Client: Which surface of the target, a DUF427 domain-containing protein from Euryhalocaulis, does this nanobody cover? Here are the starting sequences.

Target: MSKSAGDHPITIETEPRRVTVEAGGRTIIGANVVLVLKEAGYKPVFYFARDAAAMALLEKSDHVTHCPYKGDATHYHVRTPDGLIENAVWSYENPRDGVSEIKDHLAVYPSKLDMTEH

Nanobody binder: QVQLQESGGGLEQPGGSLRLSCATSGVISSIYLVGWYRQAPGKQRELVATFFSDGDTFYADFVEGRFTISRDNAKNTVYLQMNGLRPEDTAVYYCHAFSFSDDDFTFQQYWGQGTQVTVSS

Modelled complex:
Amino acid sequence: MSKSAGDHPITIETEPRRVTVEAGGRTIIGANVVLVLKEAGYKPVFYFARDAAAMALLEKSDHVTHCPYKGDATHYHVRTPDGLIENAVWSYENPRDGVSEIKDHLAVYPSKLDMTEH
Amino acid sequence: QVQLQESGGGLEQPGGSLRLSCATSGVISSIYLVGWYRQAPGKQRELVATFFSDGDTFYADFVEGRFTISRDNAKNTVYLQMNGLRPEDTAVYYCHAFSFSDDDFTFQQYWGQGTQVTVSS
């Protein structure tokens, strides 16, 4: 469990949850444990270890976003038989110290990929 | 549990060919993906090629059309045909599989022992 200091609290907890992420008839992620990141004013976000992901289906993107509390997020496209779903996955590969637990974990945009909790 | 047994490595000259084999203990067409990674001394392990259960394939850019991955369902075996070998292909090649479990909706990873490929300079 880690927290960000100051007036922007972030908590990260490991939780036993069974979650799949699918697109284009393919399973991208299949996990039985997730990191749950909670951040004031936002819905919780699941972060998945790369061991739970079919990394061969991910293509690194040039797209980068910045969070002042988490750092820079690299992005990945998802390969499907019908083409790429662009910038559908992000990862903080060099996160800020307050959220170091999510380093190299994957998170997904739920508007782009089909996430199911079982 | 999936067990992976690799064979076919060896010493070759530049421009030569080798065929790597990875036999699996289960029904290979039901394994979500089977493929190959390689690791040269002092380098990180890198993906070479993948064969998905639906018949699709993936190759890393450095393969440049020289390697072909294939699957023989009757023999529960994935092959990597390696042509046009270069000294830079020298590495230990590892068979890798993801098995998806419908019971708990997770991937399980399995690795072979590795087979050495050496291409003389």

Consultant: It covers the target's strands at R18 to T20 and R26 to A31, the partly helical stretch from D51 to L57, and loop residues including N32, R79 and H118. Numbering runs sequentially along each chain, without an antibody scheme. Nothing here has been made or tested; structures and outcomes alike are computed. Each mutant is compared with the parent sequence, meaning the best binder so far.

Client: Would replacing F with Y at position 107, in the binder's CDR3, likely compromise its hold on the target?

Consultant: Yes, the predicted hold weakens. F107 rests against target T27 and I29 and shares a backbone hydrogen bond with G30. The mutant has no reliable pose, so its contacts are unknown. The added hydroxyl may be hard to accommodate against that largely nonpolar patch.

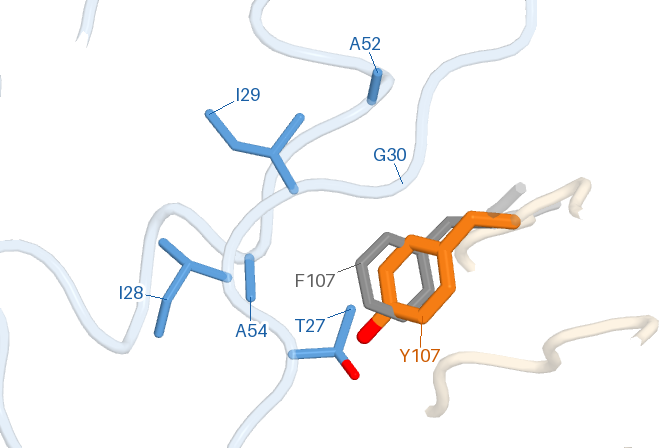
F to Y at position 107 near target T27, I29 and G30, with the old side chain gray, the new one orange and target residues blue. Throughout, dashed lines are the polar contacts of just the one model drawn; the text counts only contacts that most of the models share.

Client: Classify the effect on affinity of D to H at position 54 with F to Y at position 58, both in CDR2: enhancing, neutral or detrimental?

Consultant: Detrimental, by prediction. Binder D54 forms a salt bridge with target R26, and binder F58 leans on target R79. Histidine removes the negative charge, a plausible cost, but the mutant's placement is uncertain and this pair alone cannot separate the replacements.

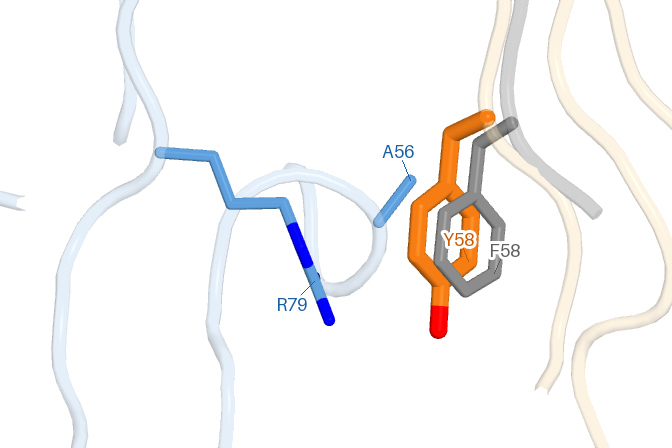
F to Y at position 58, with target A56 and R79.

Client: Does T to I at position 106, together with F to Y at position 107, reduce affinity?

Consultant: Yes, predicted affinity falls. Binder T106 lies along target G30, A31 and N32, next to the patch under F107. Again no dependable pose emerges. The tyrosine is unfavorable by itself, so we learn only that isoleucine fails to rescue it.

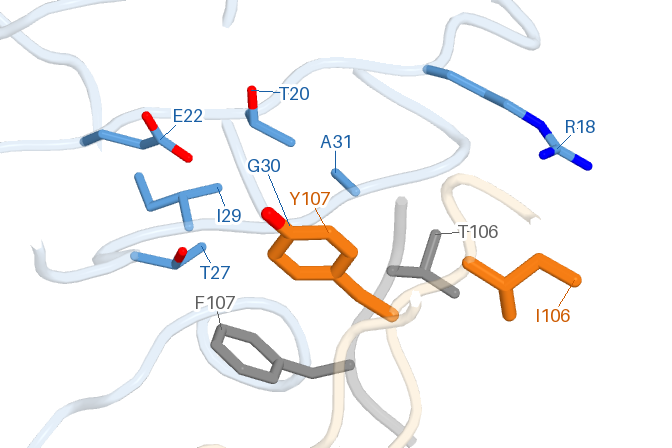
T to I at position 106 and F to Y at position 107, near target T27, I29, G30 and A31.

Client: Would D to S at position 104, in CDR3, likely loosen the hold?

Consultant: Unlikely; the modelled hold stays about the same. Aspartate and serine both merely graze target R18 and N32, so the charge appears to contribute little despite the nearby arginine. The parent sequence is unchanged.

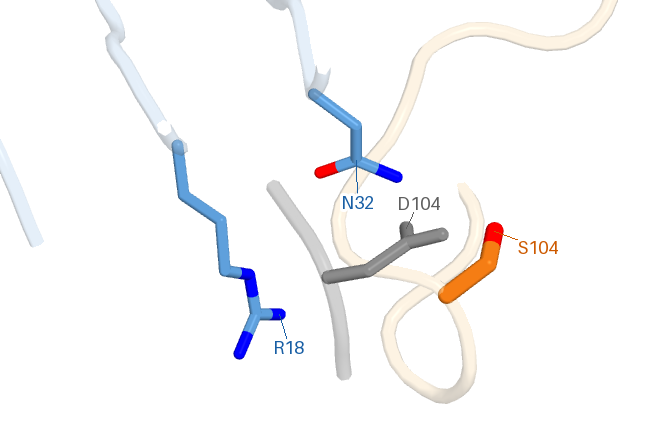
D to S at position 104, with target R18 and N32.

Client: How would you classify F to Y at position 58 on its own?

Consultant: Neutral in the predictions, so it is not kept. Either ring sits against target R79, and the hydroxyl brings no new contact. This points to the histidine at binder position 54 as the likely problem in the earlier pair.

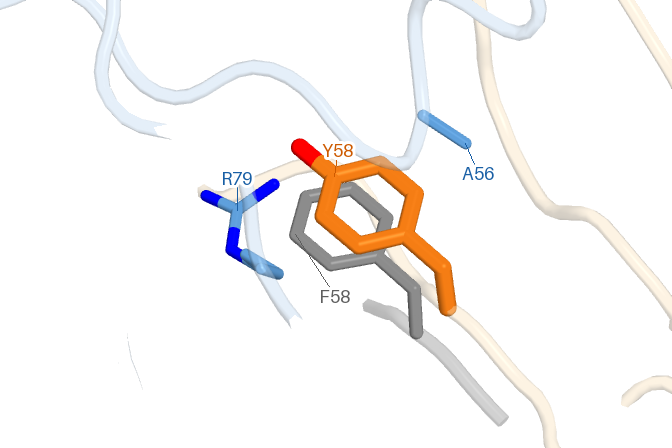
F to Y at position 58 alone, beside target A56 and R79.

Client: Does D to N at position 104 with F to L at position 105 reduce affinity?

Consultant: No, computed affinity is roughly unchanged, and the parent sequence stays. N104 has no lasting target contact. F105 covers target T20 and H118, whereas L105 only brushes R18, and binder F100 also leaves target T27. The contacts do not explain why these losses cost so little.

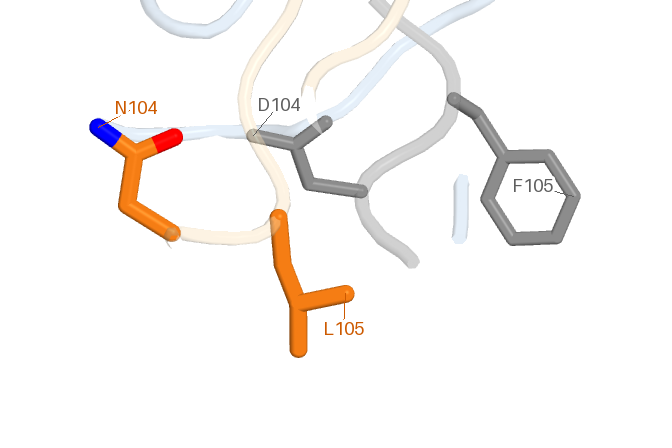
D to N at position 104 and F to L at position 105, with the old binder laid onto the new pose and no target residue near enough to draw.

Client: Would F to I at position 58 likely compromise the hold?

Consultant: Unlikely; the hold is predicted to tighten greatly. Isoleucine keeps the contact with target R79 and adds one with A56. A compact, branched side chain may fit between that alanine and the arginine's hydrocarbon stem better than either flat ring. This mutant becomes the parent sequence.

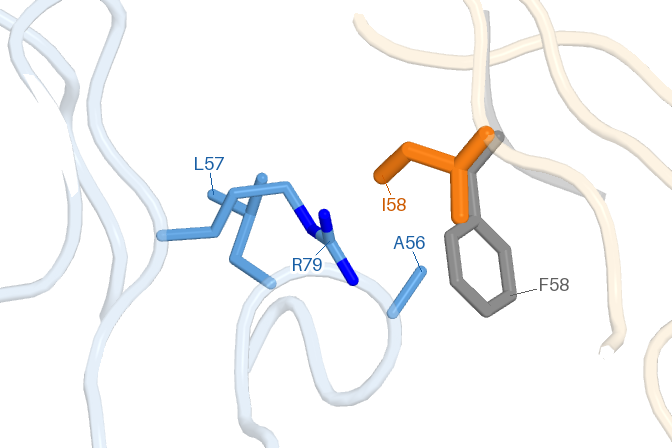
F to I at position 58, among target A56, L57 and R79.

Client: Is Q to N at position 109, in CDR3, enhancing, neutral or detrimental?

Consultant: Detrimental, as modelled. In this parent sequence Q109 only skims target D51, while the shorter asparagine hydrogen-bonds to its backbone. Binder T50 gains contact with target A56, but binder F52 loses target R26. That loss may matter, though the contacts give no clear explanation. An added hydrogen bond does not guarantee improvement.

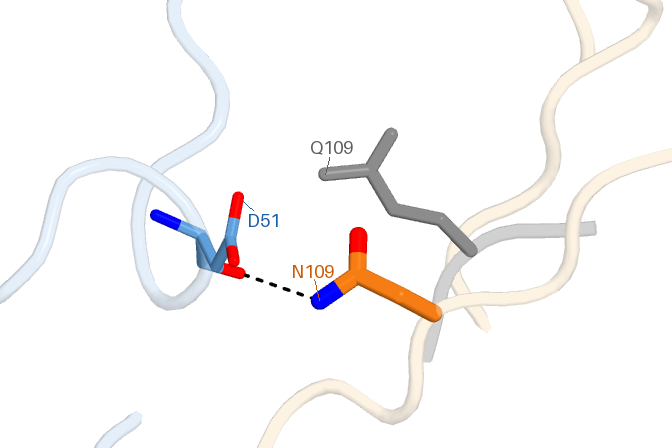
Q to N at position 109, with target D51.

Client: Does F to L at position 52, in CDR2, with D to T at position 104 reduce affinity?

Consultant: No, it raises predicted affinity. Leucine meets target R26 and L57 just as phenylalanine does, and threonine stays at the fringe of R18 and N32. Binder Y32, in CDR1, now settles against target T27. Subtly better seating is possible, but neither replacement can be credited alone. Both enter the parent sequence.

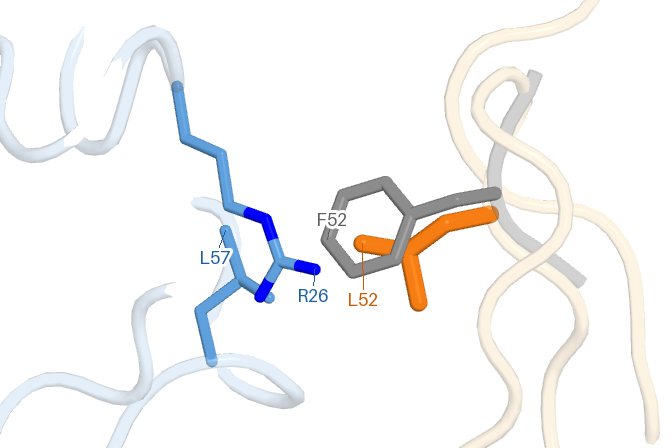
F to L at position 52, with target R26 and L57.

Client: Would D to W at position 54 likely weaken the hold?

Consultant: Yes, severely, according to the prediction. Tryptophan spreads across target R26, L57, R79, T80 and P81, and binder S53 gains a hydrogen bond to R26. However, the salt bridge from position 54 disappears, as does the one from binder D56, and binder L52 leaves R26. Broader contact apparently cannot replace charge pairing at this arginine.

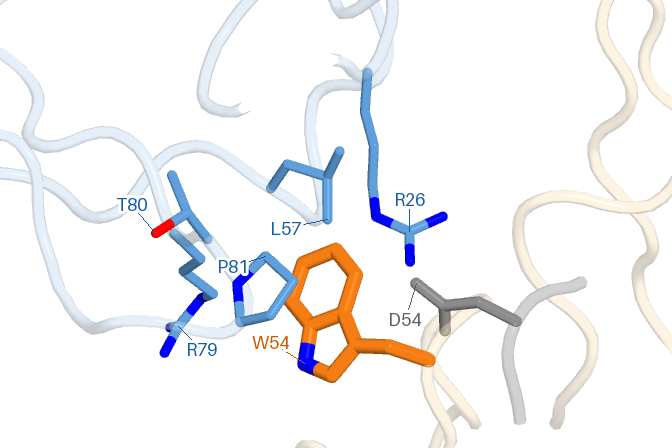
D to W at position 54, against target R26, L57, R79, T80 and P81.

Client: Classify T to R at position 50 together with D to E at position 54.

Consultant: Strongly detrimental, by computation. At binder position 50, either residue scarcely reaches target A56. Glutamate keeps the negative charge but hardly meets target R26, and binder D56 loses its salt bridge too. Glutamate may be too long, or the new arginine may disturb the neighboring acids; the pair cannot tell us which.

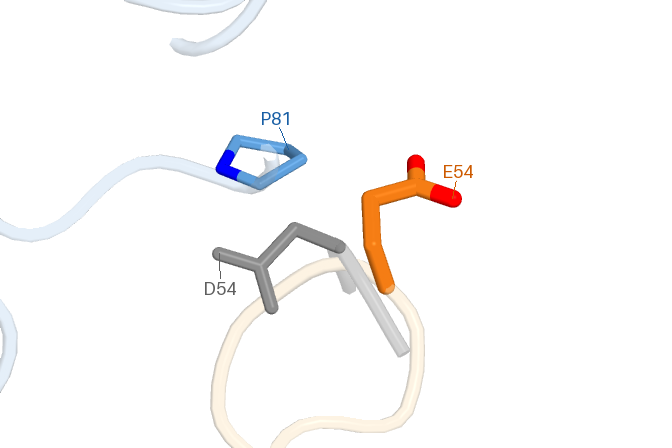
D to E at position 54 near target P81, with the old binder laid onto the new pose.

Client: Does F to Y at position 98, in CDR3, reduce affinity?

Consultant: No, expected affinity stays much as it is. Both rings lie on target A53 and A54, and tyrosine adds a hydrogen bond to the A53 backbone. Binder F107 gains those alanines while losing packing against target G30. The new bond may only repay the cost of taking the hydroxyl out of water. The parent sequence keeps F98.

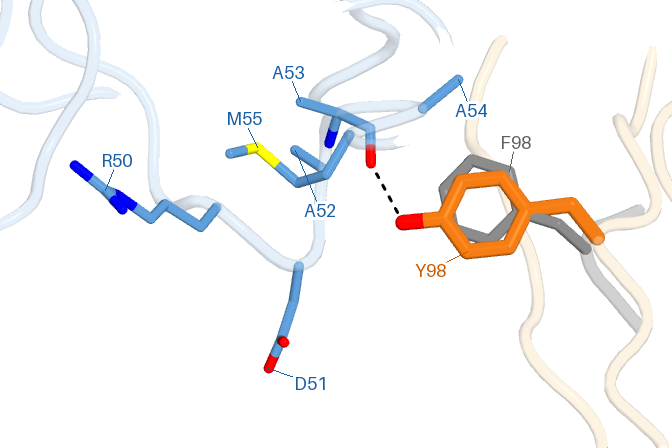
F to Y at position 98, beside target R50 to M55.

Client: Would F to L at position 98 likely compromise the hold?

Consultant: Unlikely; the modelled hold tightens. Of the two target alanines, leucine keeps only A54, and binder L52 loses target L57. Binder Q109, though, regains the hydrogen bond to the target D51 backbone that it has in the starting design. F107 shifts onto the alanines, but it also does so with tyrosine, so that alone cannot explain the gain. Perhaps a smaller side chain lets CDR3 settle better. L98 joins the parent sequence.

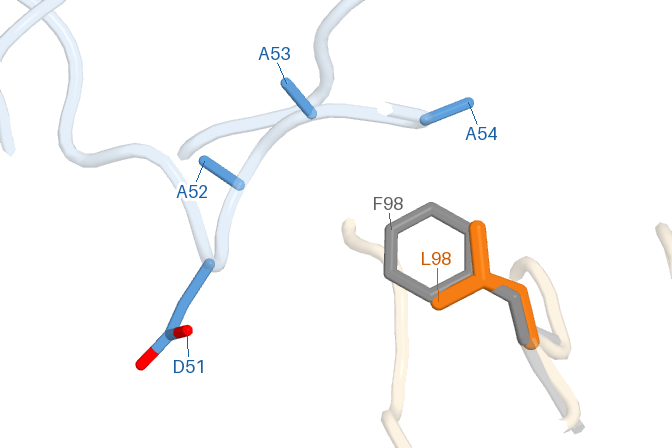
F to L at position 98, beside target D51 to A54.

Client: Which class fits Y to L at position 32 with F's successor changed too, L to I at position 52?

Consultant: Detrimental, in the predictions. Binder Y32 rests on target T27 and hydrogen-bonds to its backbone; leucine cannot make that side-chain bond and barely reaches T27. I52 keeps target R26 and adds L57. CDR3 contacts also shuffle, with Q109 losing its bond to target D51. Losing the tyrosine is a plausible cause, but it is not isolated.

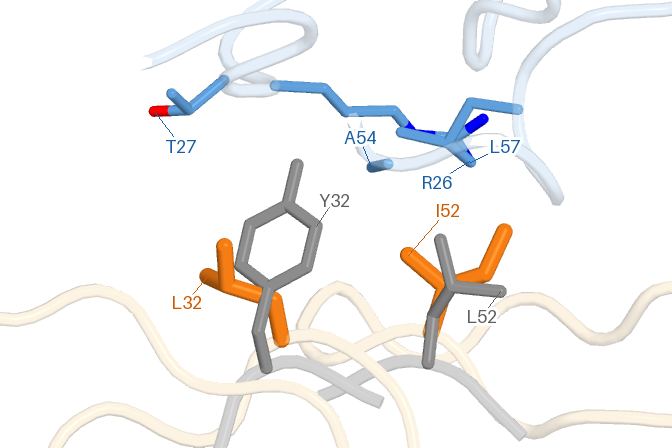
Y to L at position 32 and L to I at position 52, with target R26, T27, A54 and L57.

Client: Does L to F at position 98 with F to I at position 105 reduce affinity?

Consultant: Yes, predicted affinity drops sharply. Restoring F98 undoes a favorable replacement: it covers target A53 again, while binder F107 loses target A54 and binder Q109 loses its hydrogen bond. I105 retains target T20, H118 and a backbone bond with A31, but gives up the contact F105 now has with R18. The reversal probably explains part of the drop; isoleucine's share is uncertain.

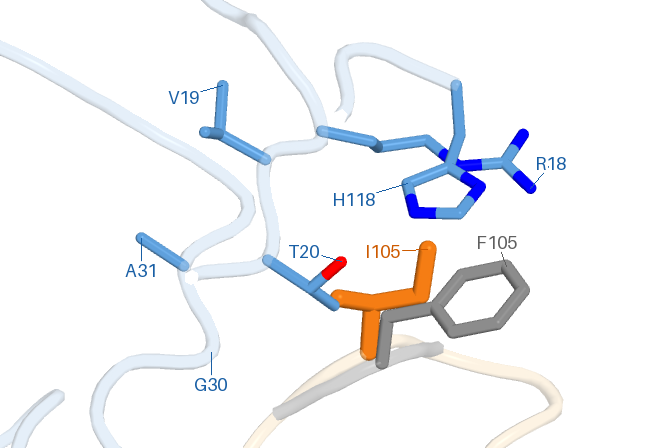
F to I at position 105, with target R18, T20, A31 and H118.

Client: Would F to Q at position 107 likely loosen the hold?

Consultant: Yes, the computed hold is much weaker. F107 now spans target T27, I29, A53 and A54. Glutamine trades that packing for hydrogen bonds to the backbone of T27 and I28, plus a backbone bond with G30. Taken with the tyrosine result, this suggests the site prefers a wholly nonpolar side chain.

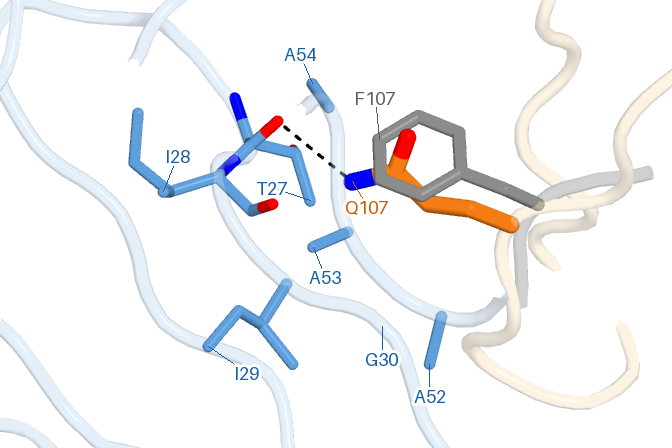
F to Q at position 107, between target T27 to G30 and A52 to A54.

Client: Is L to V at position 52 enhancing, neutral or detrimental?

Consultant: Neutral, as predicted. Leucine presses against target R26, whereas the shorter valine only brushes R26 and L57, and binder F107 picks up target I28. Close packing from position 52 seems dispensable, but the parent sequence keeps leucine.

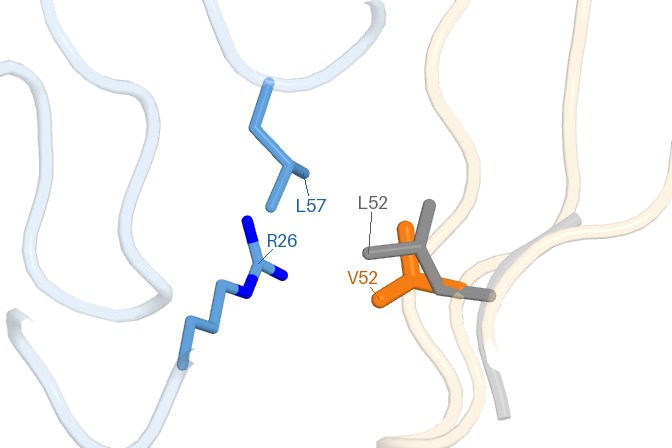
L to V at position 52, with target R26 and L57.

Client: Does T to L at position 106 reduce affinity?

Consultant: No, modelled affinity is about level, so threonine stays. Leucine keeps target A31 and N32 but loses G30, while binder F107 gains target I28 and A52. The threonine hydroxyl appears unnecessary, and extra bulk brings no net benefit.

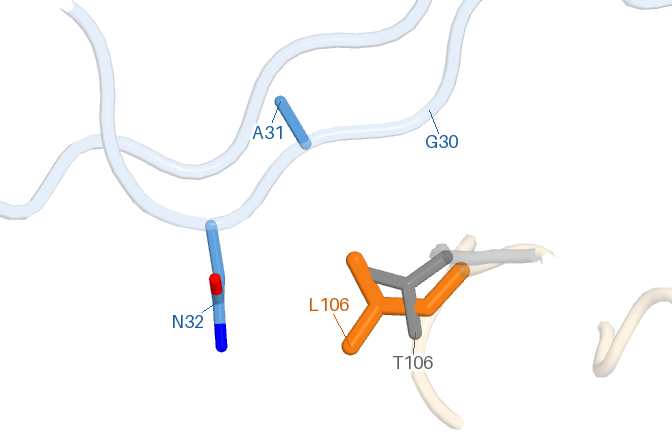
T to L at position 106, along target G30, A31 and N32.

Client: Which design comes out best overall?

Consultant: The one combining F to L at position 52, F to I at position 58, F to L at position 98 and D to T at position 104. It is predicted to bind far better than the start, with a confidently modelled interface.

Final binder: QVQLQESGGGLEQPGGSLRLSCATSGVISSIYLVGWYRQAPGKQRELVATFLSDGDTIYADFVEGRFTISRDNAKNTVYLQMNGLRPEDTAVYYCHALSFSDDTFTFQQYWGQGTQVTVSS

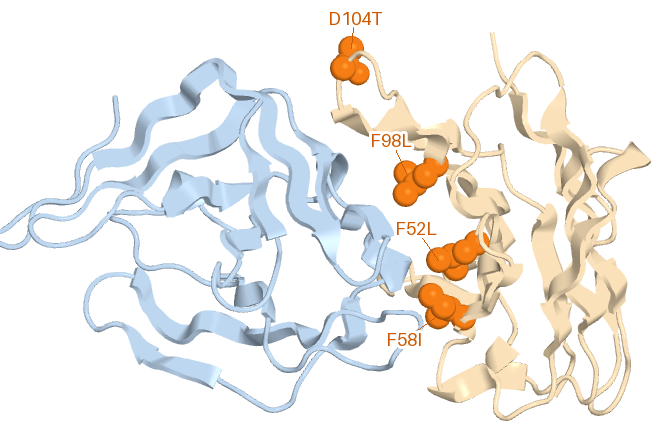
The whole final complex, with the target pale blue, the binder pale orange and side chains that differ from the start as orange spheres.

Client: What does this target want from a binder?

Consultant: The predictions favor aspartates at binder positions 54 and 56, paired with target R26, and phenylalanine at 107 over target T27, I29, A53 and A54. They prefer aliphatic side chains to rings in two places: isoleucine at 58 against target R79, and leucine at 98 against target A54. They also support keeping glutamine at 109 by target D51 and, less directly, tyrosine at 32 by target T27. Binder F100, F105 and T106 complete the cover of the target's strands, while positions 52, 104 and 106 tolerate some variation.

The predictions discourage polar groups at 107, replacements that break the R26 salt bridges, and shortening Q109. Against this surface, extra bulk or another hydrogen bond is not expected to help if it displaces the charge pairing or nonpolar packing already in place.